# Nanobody mutations at the gp18 interface

The target is a cyanophage baseplate Pam3 plug gp18 domain-containing protein from Secundilactobacillus.

Target sequence: MAQYDTIPCDPNQLPYEYTIIFDGKAYTLGFQYNEFSDQITVSISDDDGLIAREPLVLKQPIFQAVHYKDRLPLIELMPIDESGNEIEVNIDNLNLTVEIADTSTDLTDVGDDDG

Starting nanobody, numbered sequentially along its chain: QVQLQESGGGLVQAGGSLTLSCAVSGLTSSINVMGWFRQAPGKEREFVAAIILVNGKTYYTDSVKGRFTISRDNAKNTVFLQMNSLKPEDTAVYYCAAAKYLKRRGDQYNLPADYWGQGTQVTVSS

The two are predicted to dock like this:
């Protein structure tokens, strides 16, 4: 059984946005490709505008840098590679060997129920 | 388990109106968006309208803007599609759908739906 839900990010469809709901509030999660840095970036916004934009870095949780506490929900997303062979996130491996995992459940109190 | 059941379809003259209903049960906290799709004979299923459950914001495909209205009741058990000024081109099977996200690319909306209803036929005669 998969440990985490994943968020699809098809690199052939970039750029695009999802409206995501967390803790009763709507956010816009946007994905873009930056040709100059050769990075896929993700942004999160609310009705007041952009909150954060970060590159997708393998095994590095995003949106964990210090932001004002009242703007971000308790959410954690992390690019992971189940194969163990990838060294980076790029347009060739995203949504194939590298997936964006929703690891937010690791941020809550220790609970053993995964119903 | 999420279950969706459409009703309200039928035959109507061009220029007429119909209201479709989608009875919703078993919503989980991960379902955030409800919407309507339609499929005409020989065509791909296409997005019609969506509503964000938490804030009530609505979205429409261009061909129905100003004519169709998506809404839901306060008890959150029913989603509606009010269809006015119907045209023969609106003839299709209409499907209710539920999803985690509303996806947007430019001006195009899609609902990567996890759950679908059975569909209800709408036929608009000229």
């Amino acid at each position: 059984m998969a440990q985490y839900d994943t968020i699809p990010c098809d690199p052939n469809q970039l750029p695009y946005e999802y409206t995501i709901i967390f803790d009763g509030k709507a956010y816009t999660l946007g994905f873009q490709y930056n040709e100059f840095s050769d990075q896929i970036t993700v942004s999160i916004s609310d009705d007041d505008g952009l909150i954060a934009r970060e590159p997708l870095v393998l095994k590095q949780p995003i949106f964990q840098a210090v932001h004002y506490k009242d703007r971000l929900p308790l959410i954690e997303l992390m690019p992971i590679d189940e194969s163990g062979n990838e060294i980076e996130v790029n347009i060739d491996n995203l949504n194939l060997t590298v997936e964006i995992a929703d690891t937010s459940t690791d941020l809550t109190d220790v609970g053993d129920d995964d119903g | 388990q999420v279950q969706l059941q459409e009703s309200g379809g039928g035959l109507v003259q061009a220029g007429g109106s119909l209201t479709l209903s989608c009875a919703v049960s078993g919503l989980t906290s991960s379902i955030n968006v409800m919407g309507w799709f339609r499929q005409a004979p020989g065509k791909e299923r296409e997005f019609v309208a969506a509503i964000i459950l938490v804030n009530g914001k609505t979205y429409y495909t261009d061909s129905v803007k100003g004519r169709f209205t998506i809404s839901r009741d306060n008890a959150k058990n029913t989603v509606f599609l009010q269809m006015n000024s119907l045209k023969p081109e609106d003839t299709a099977v209409y499907y209710c759908a539920a999803a985690k996200y509303l996806k947007r690319r430019g001006d195009q909306y899609n609902l990567p739906a996890d759950y679908w209803g059975q569909g209800t036929q709408v036929t608009v005669s000229s």

All structures and binding effects described here are computed, not measured.

## CDR3 and its neighbouring loops

Problem: What happens when the nanobody's Asn55 goes to Gly and Tyr101 to Ser?

Solution: Predicted affinity decreases, and no reliable binding position emerges. Asn55, in CDR2, only grazes target Ala26, whereas Tyr101, in CDR3, rests against target Tyr18 and Ile20. Losing the ring is the likelier cause, though the mutations are not separated. The start remains the working design.

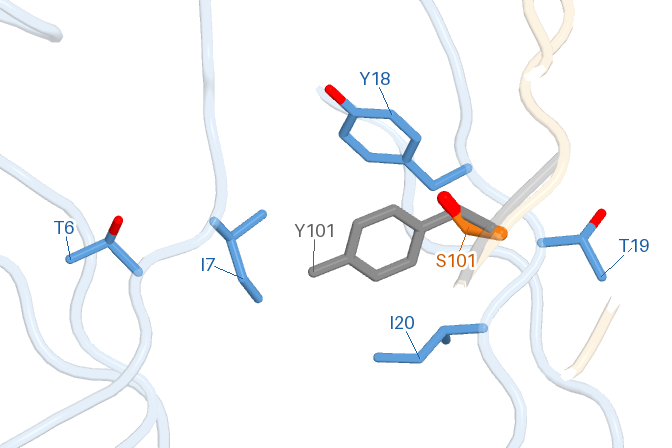
Tyr101 to Ser, overlaid on the earlier pose near target Tyr18 and Ile20, with the old side chain gray, the new one orange and target residues blue. Throughout, dashed lines are the polar contacts of just the one model drawn; the discussion ignores those that don't recur across predictions.

Problem: How does Ser30 to Asn with Arg104 to Lys fare?

Solution: Predicted binding is improved, and this mutant becomes the working design. Position 30, in CDR1, makes no lasting target contact before or after. Lys104 keeps the backbone hydrogen bond to target Glu17 and lies against that residue, but lacks arginine's salt bridge. These contacts do not explain the gain.

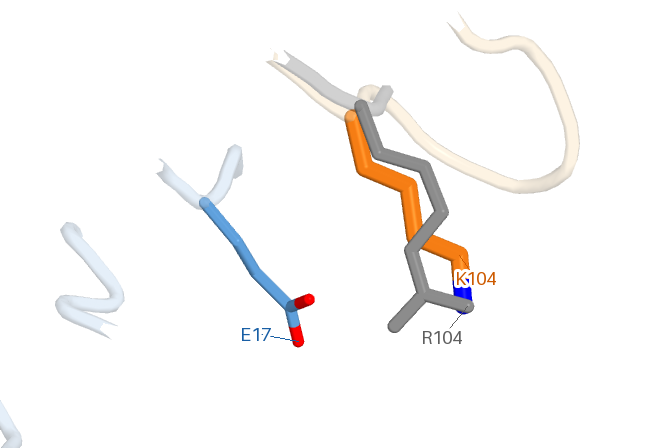
Arg104 to Lys beside target Glu17.

Problem: What follows from Ile52 to Ala and Tyr101 to Glu?

Solution: Predicted affinity is far lower, with no dependable placement, so neither is kept. Alanine shortens the CDR2 side chain that meets target Thr19. Glutamate brings charge to a position facing the largely nonpolar target Tyr18 and Ile20. Either could be costly.

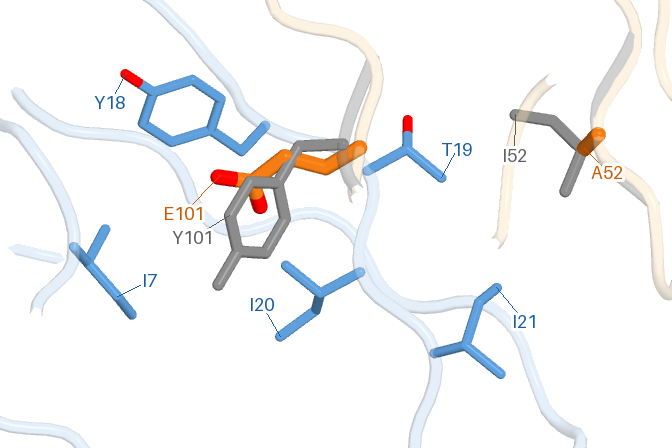
Tyr101 to Glu and Ile52 to Ala, overlaid on the earlier pose near target Tyr18, Thr19 and Ile20.

Problem: What is the effect of Lys57 to Arg with Leu102 to Met?

Solution: The pair is expected to reduce affinity greatly and is dropped. Lys57, in CDR2, forms a salt bridge with target Asp47, and Leu102 makes a backbone hydrogen bond with target Thr19. The replacements could in principle preserve both, yet the mutant cannot be placed reliably. The cause is unclear.

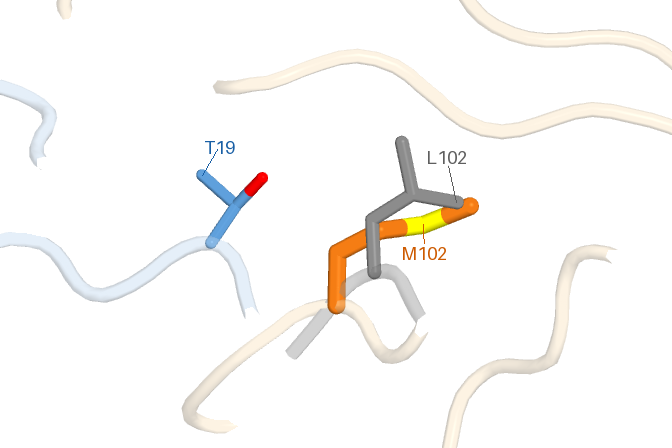
Leu102 to Met beside target Thr19.

Problem: What does Tyr101 to Leu do alone?

Solution: The mutant is much less likely to bind, by the model, and Tyr101 stays. No trustworthy complex is found. Leucine is hydrophobic, but apparently that is insufficient: target Tyr18 and Ile20 may need the reach and flat face of tyrosine's ring.

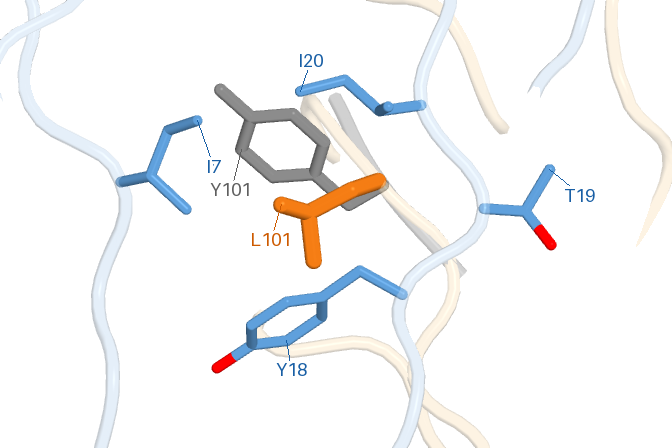
Tyr101 to Leu near target Tyr18 and Ile20.

## CDR3 along the target strand

Problem: How do Lys104 to Thr and Arg105 to Asn affect the working design?

Solution: Predicted affinity decreases sharply, the binding position becomes uncertain, and both are discarded. Lys104 lies along target Glu17, while Arg105 touches target Gln13 and Tyr16 and hydrogen-bonds to the Gln13 backbone. The shorter, neutral replacements may lack the reach or charge for these contacts.

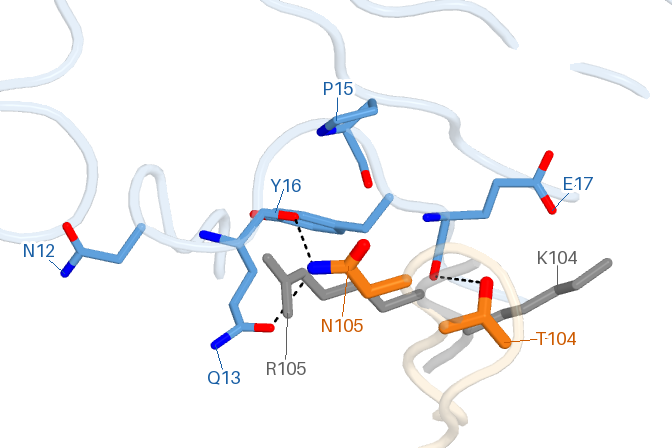
Arg105 to Asn and Lys104 to Thr near target Gln13, Tyr16 and Glu17.

Problem: What happens with Lys103 to Phe?

Solution: Predicted affinity increases greatly, giving a new working design. Lysine hydrogen-bonds to target Gln13 and lies against Tyr16 and Tyr18. Phenylalanine gives up that bond, keeps both tyrosines and also reaches target Pro8. A nonpolar ring probably suits this cluster of rings better than a flexible, charged chain. The gain comes even though nanobody Val54 loses touch with target Ile21.

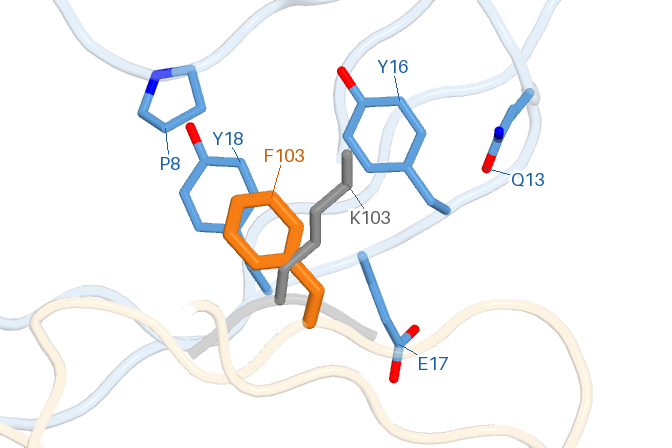
Lys103 to Phe among target Pro8, Gln13, Tyr16 and Tyr18.

Problem: What comes of Ile52 to Asn with Leu102 to Phe?

Solution: Predicted binding is greatly reduced, without a credible placement, and neither is retained. Both original residues meet target Thr19, Ile52 through close contact and Leu102 through a backbone hydrogen bond. Asparagine makes one position polar and phenylalanine enlarges the other, so either might disturb the fit.

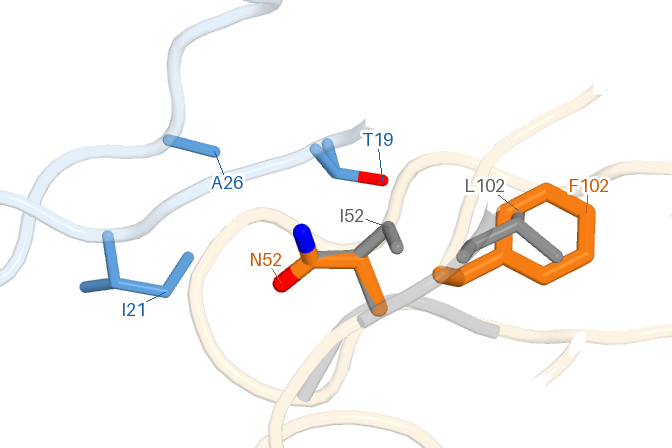
Leu102 to Phe and Ile52 to Asn, overlaid on the earlier pose near target Thr19 and Ile21.

Problem: How does Asn55 to Leu with Phe103 to Tyr compare?

Solution: Predicted affinity is much lower, so Asn55 and Phe103 stay. The model finds no convincing arrangement. Leucine replaces a polar residue that skims target Ala26 and Asp47, and tyrosine adds a hydroxyl among target Pro8, Tyr16 and Tyr18. This mutant alone cannot divide the blame.

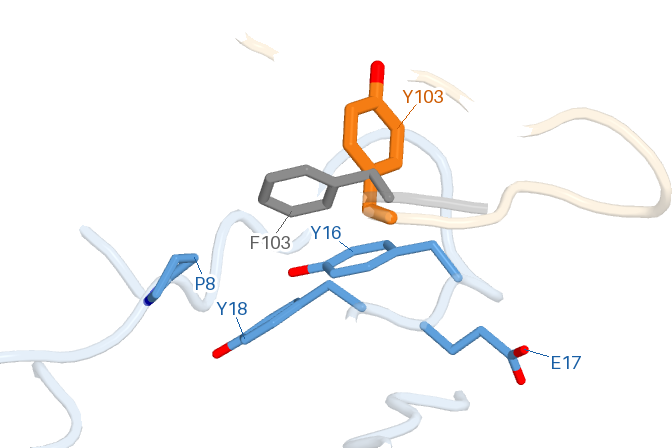
Phe103 to Tyr, overlaid on the earlier pose near target Pro8, Tyr16 and Tyr18.

## Around target Ile21 and the adjoining strand

Problem: What does Asn32 to Gly do?

Solution: This mutation is expected to reduce affinity substantially and is set aside. Asn32, in CDR1, leans on target Ile21; with glycine, the complex is no longer modelled with confidence. Removing the side chain would remove that support and may also loosen the loop.

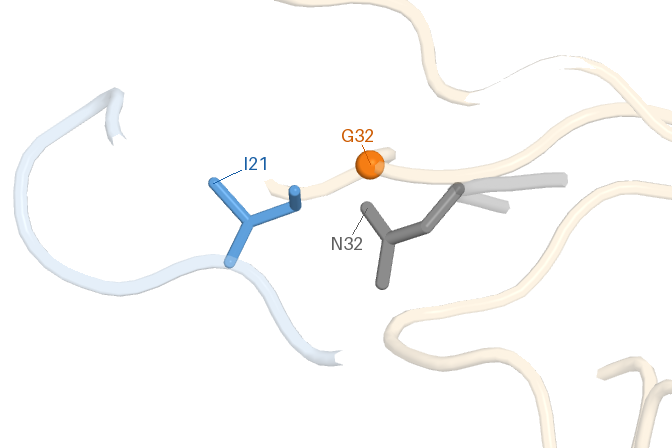
Asn32 to Gly beside target Ile21.

Problem: What results from Val54 to Thr and Tyr101 to Trp?

Solution: By the model, the mutant is far less likely to bind, and it is dropped. Its placement is unresolved. Threonine adds polarity where Val54, in CDR2, meets target Gly24 and Ala26. Tryptophan may be too bulky where Tyr101 now touches target Pro8, Tyr18 and Ile20. Neither explanation is tested alone.

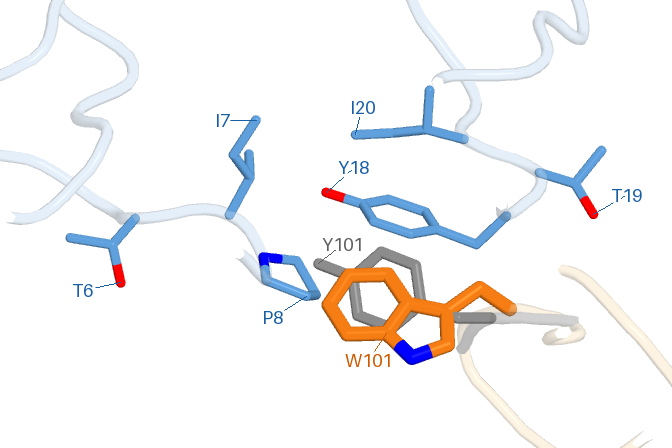
Tyr101 to Trp, overlaid on the earlier pose near target Pro8, Tyr18 and Ile20.

Problem: How does Lys104 to Arg with Arg105 to Asn fare?

Solution: Predicted binding is essentially unchanged, and the working design stands. Arg104 keeps its backbone bond to target Glu17, adds a salt bridge there, touches target Tyr18 and hydrogen-bonds to target Thr19 and Thr28. Asn105 trades target Gln13 and Tyr16 for a hydrogen bond to the Pro15 backbone.

Elsewhere, nanobody Val54 regains target Ile21, but Lys57 loses its salt bridge and Leu102 its backbone bond. Gains and losses seem to cancel. Since Asn105 is tolerated here, Thr104 may explain the earlier drop, although the surrounding sequence differs.

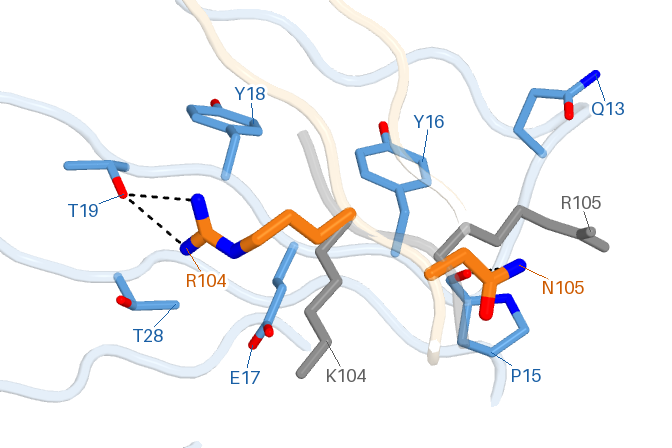
Lys104 to Arg and Arg105 to Asn near target Gln13, Pro15, Glu17, Thr19 and Thr28.

Problem: What is the effect of Val54 to Gly with Lys100 to Glu?

Solution: Predicted affinity decreases steeply, no reliable complex emerges, and both are left behind. Glycine removes the side chain resting on target Gly24 and Ala26. Lys100, in CDR3, only brushes target Thr19, but reversing its charge could be unfavorable against this acidic target.

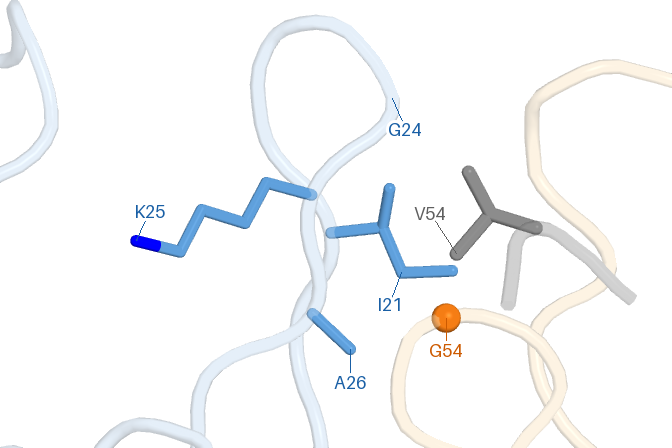
Val54 to Gly near target Ile21, Gly24 and Ala26.

## Side chains in CDR2 and CDR3

Problem: What does Phe103 to Tyr do by itself?

Solution: Predicted affinity is lower, so Phe103 remains. Tyrosine still meets target Tyr16 and Tyr18 but loses Pro8, suggesting that the hydroxyl shifts the ring. The larger drop when this mutation was paired with Leu55 implies that the leucine adds its own penalty.

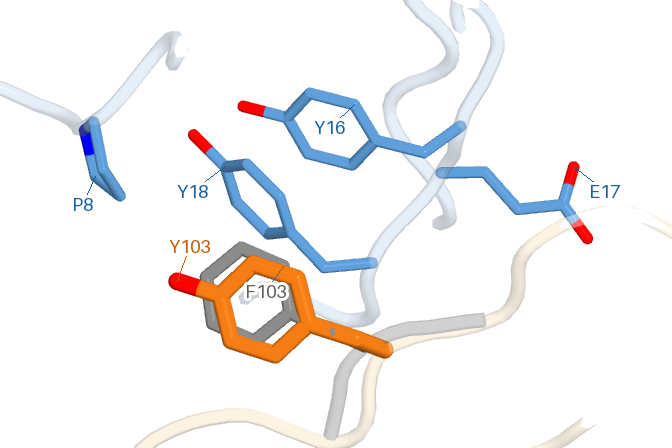
Phe103 to Tyr among target Pro8, Tyr16 and Tyr18.

Problem: What follows from Ile52 to Phe and Lys100 to Arg?

Solution: Predicted binding is strongly reduced, and neither is adopted. Phe52 keeps target Thr19 and adds Ile21, which nanobody Val54 also regains. Arg100 exchanges a faint contact with target Thr19 for faint ones with Thr6, Pro8 and Ile20. The contacts do not account for the loss, a reminder that touching more of the target need not mean fitting it better.

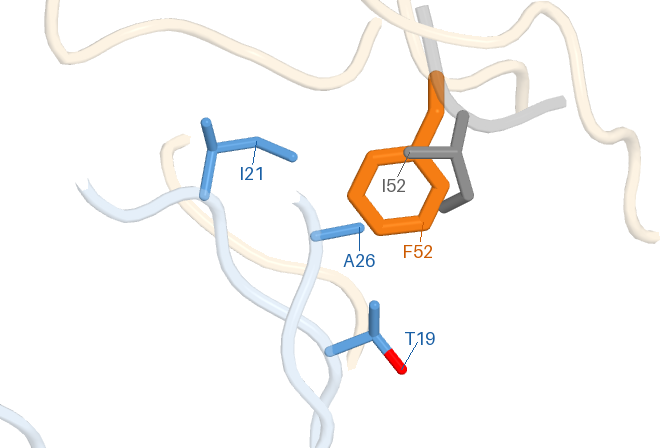
Ile52 to Phe near target Thr19, Ile21 and Ala26.

Problem: How do Val54 to Leu and Lys104 to Leu compare with the working design?

Solution: Predicted affinity is far lower, the placement is doubtful, and both are discarded. Leu54 might crowd target Gly24 and Ala26. Leu104 could still offer a backbone bond, but removes the positive charge beside target Glu17, as threonine did.

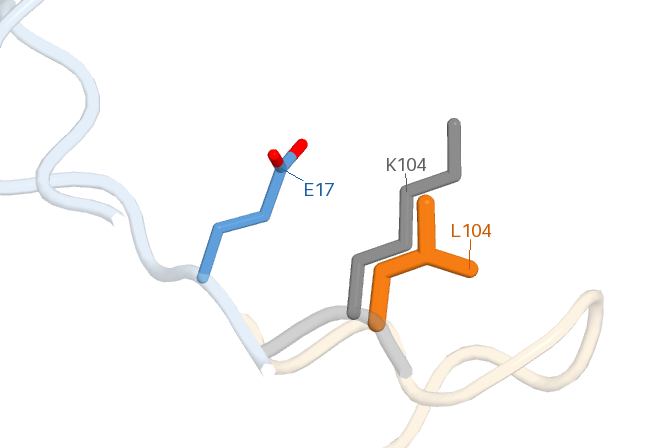
Lys104 to Leu, overlaid on the earlier pose beside target Glu17.

Problem: What happens with Ala99 to Gly and Lys104 to Arg?

Solution: The pair is expected to enhance affinity and enters the working design. Position 99, in CDR3, has no persistent target contact in either form. Arg104 retains the backbone bond and close contact with target Glu17 and restores the salt bridge. That may help, but an earlier improvement included the reverse mutation, so arginine cannot be credited alone. Gly99 might act through loop shape.

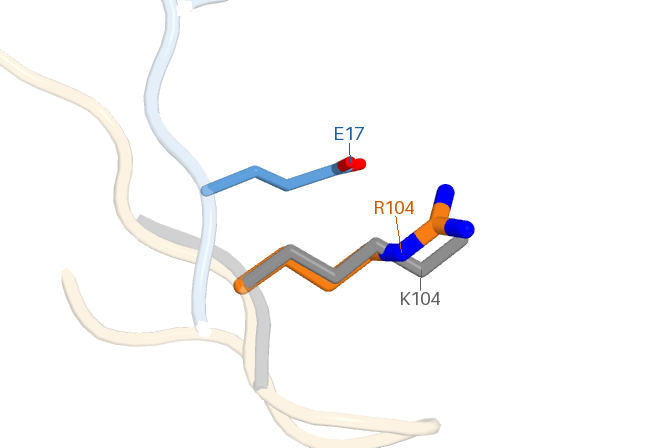
Lys104 to Arg beside target Glu17.

Problem: What comes of Val54 to Tyr with Phe103 to Trp?

Solution: Predicted affinity decreases greatly, with no credible binding position, and neither is kept. Val54 now sits against target Ile21, Gly24 and Ala26, and Phe103 against target Pro8, Tyr16 and Tyr18. Both replacements are larger, and either may overfill its site.

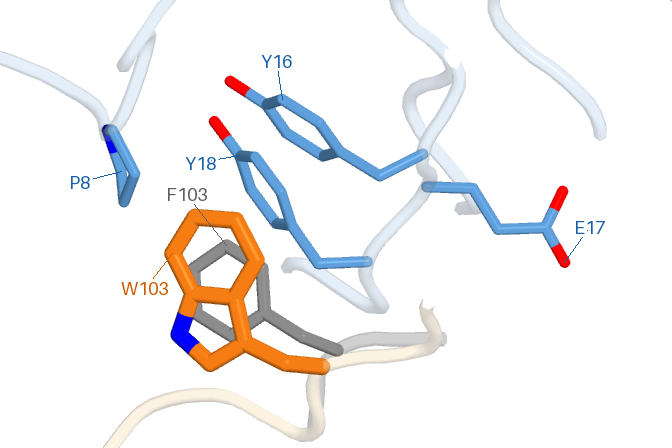
Phe103 to Trp, overlaid on the earlier pose near target Pro8, Tyr16 and Tyr18.

## What the target wants from a binder

The best design overall carries Ser30 to Asn, Ala99 to Gly and Lys103 to Phe, with the original Arg104 restored. Its predicted affinity is far higher than the start's, and its interface is modelled with confidence.

Final nanobody: QVQLQESGGGLVQAGGSLTLSCAVSGLTSNINVMGWFRQAPGKEREFVAAIILVNGKTYYTDSVKGRFTISRDNAKNTVFLQMNSLKPEDTAVYYCAAGKYLFRRGDQYNLPADYWGQGTQVTVSS

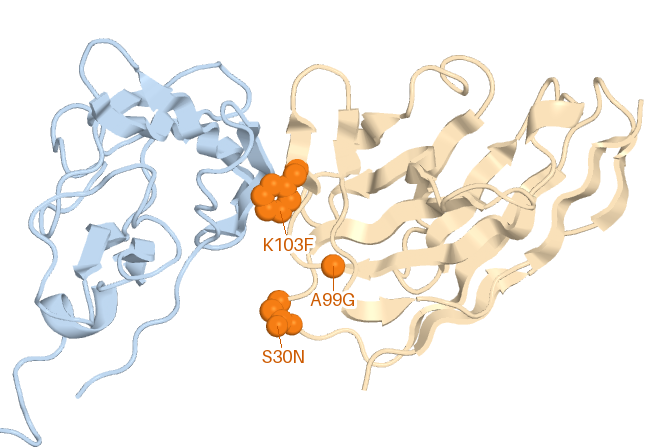
The final complex, with the target pale blue, the nanobody pale orange and side chains that differ from the start as orange spheres.

The predictions favor a CDR3 that runs along the target strand, with backbone hydrogen bonds from Leu102 to target Thr19 and from position 104 to target Glu17. Phe103, against target Pro8, Tyr16 and Tyr18, is the clearest single gain. Tyr101 supplies another ring, against target Pro8, Tyr18 and Ile20. Position 104 appears to need a long, positive side chain, either arginine or lysine. Arg105 meets target Gln13 and Tyr16, though asparagine is tolerated there alongside Arg104.

In the other loops, the predictions favor keeping Asn32 against target Ile21, Ile52 against target Thr19, Val54 against target Ile21, Gly24 and Ala26, and Lys57 paired with target Asp47. Compact hydrophobic side chains seem to suit 52 and 54, although these positions and 57 were only changed in pairs.

The firmest predicted penalties are for glycine at 32, leucine at 101 and tyrosine at 103. Paired mutations also argue, less directly, against neutral residues at 104, replacing Leu102, and putting tryptophan at either ring position.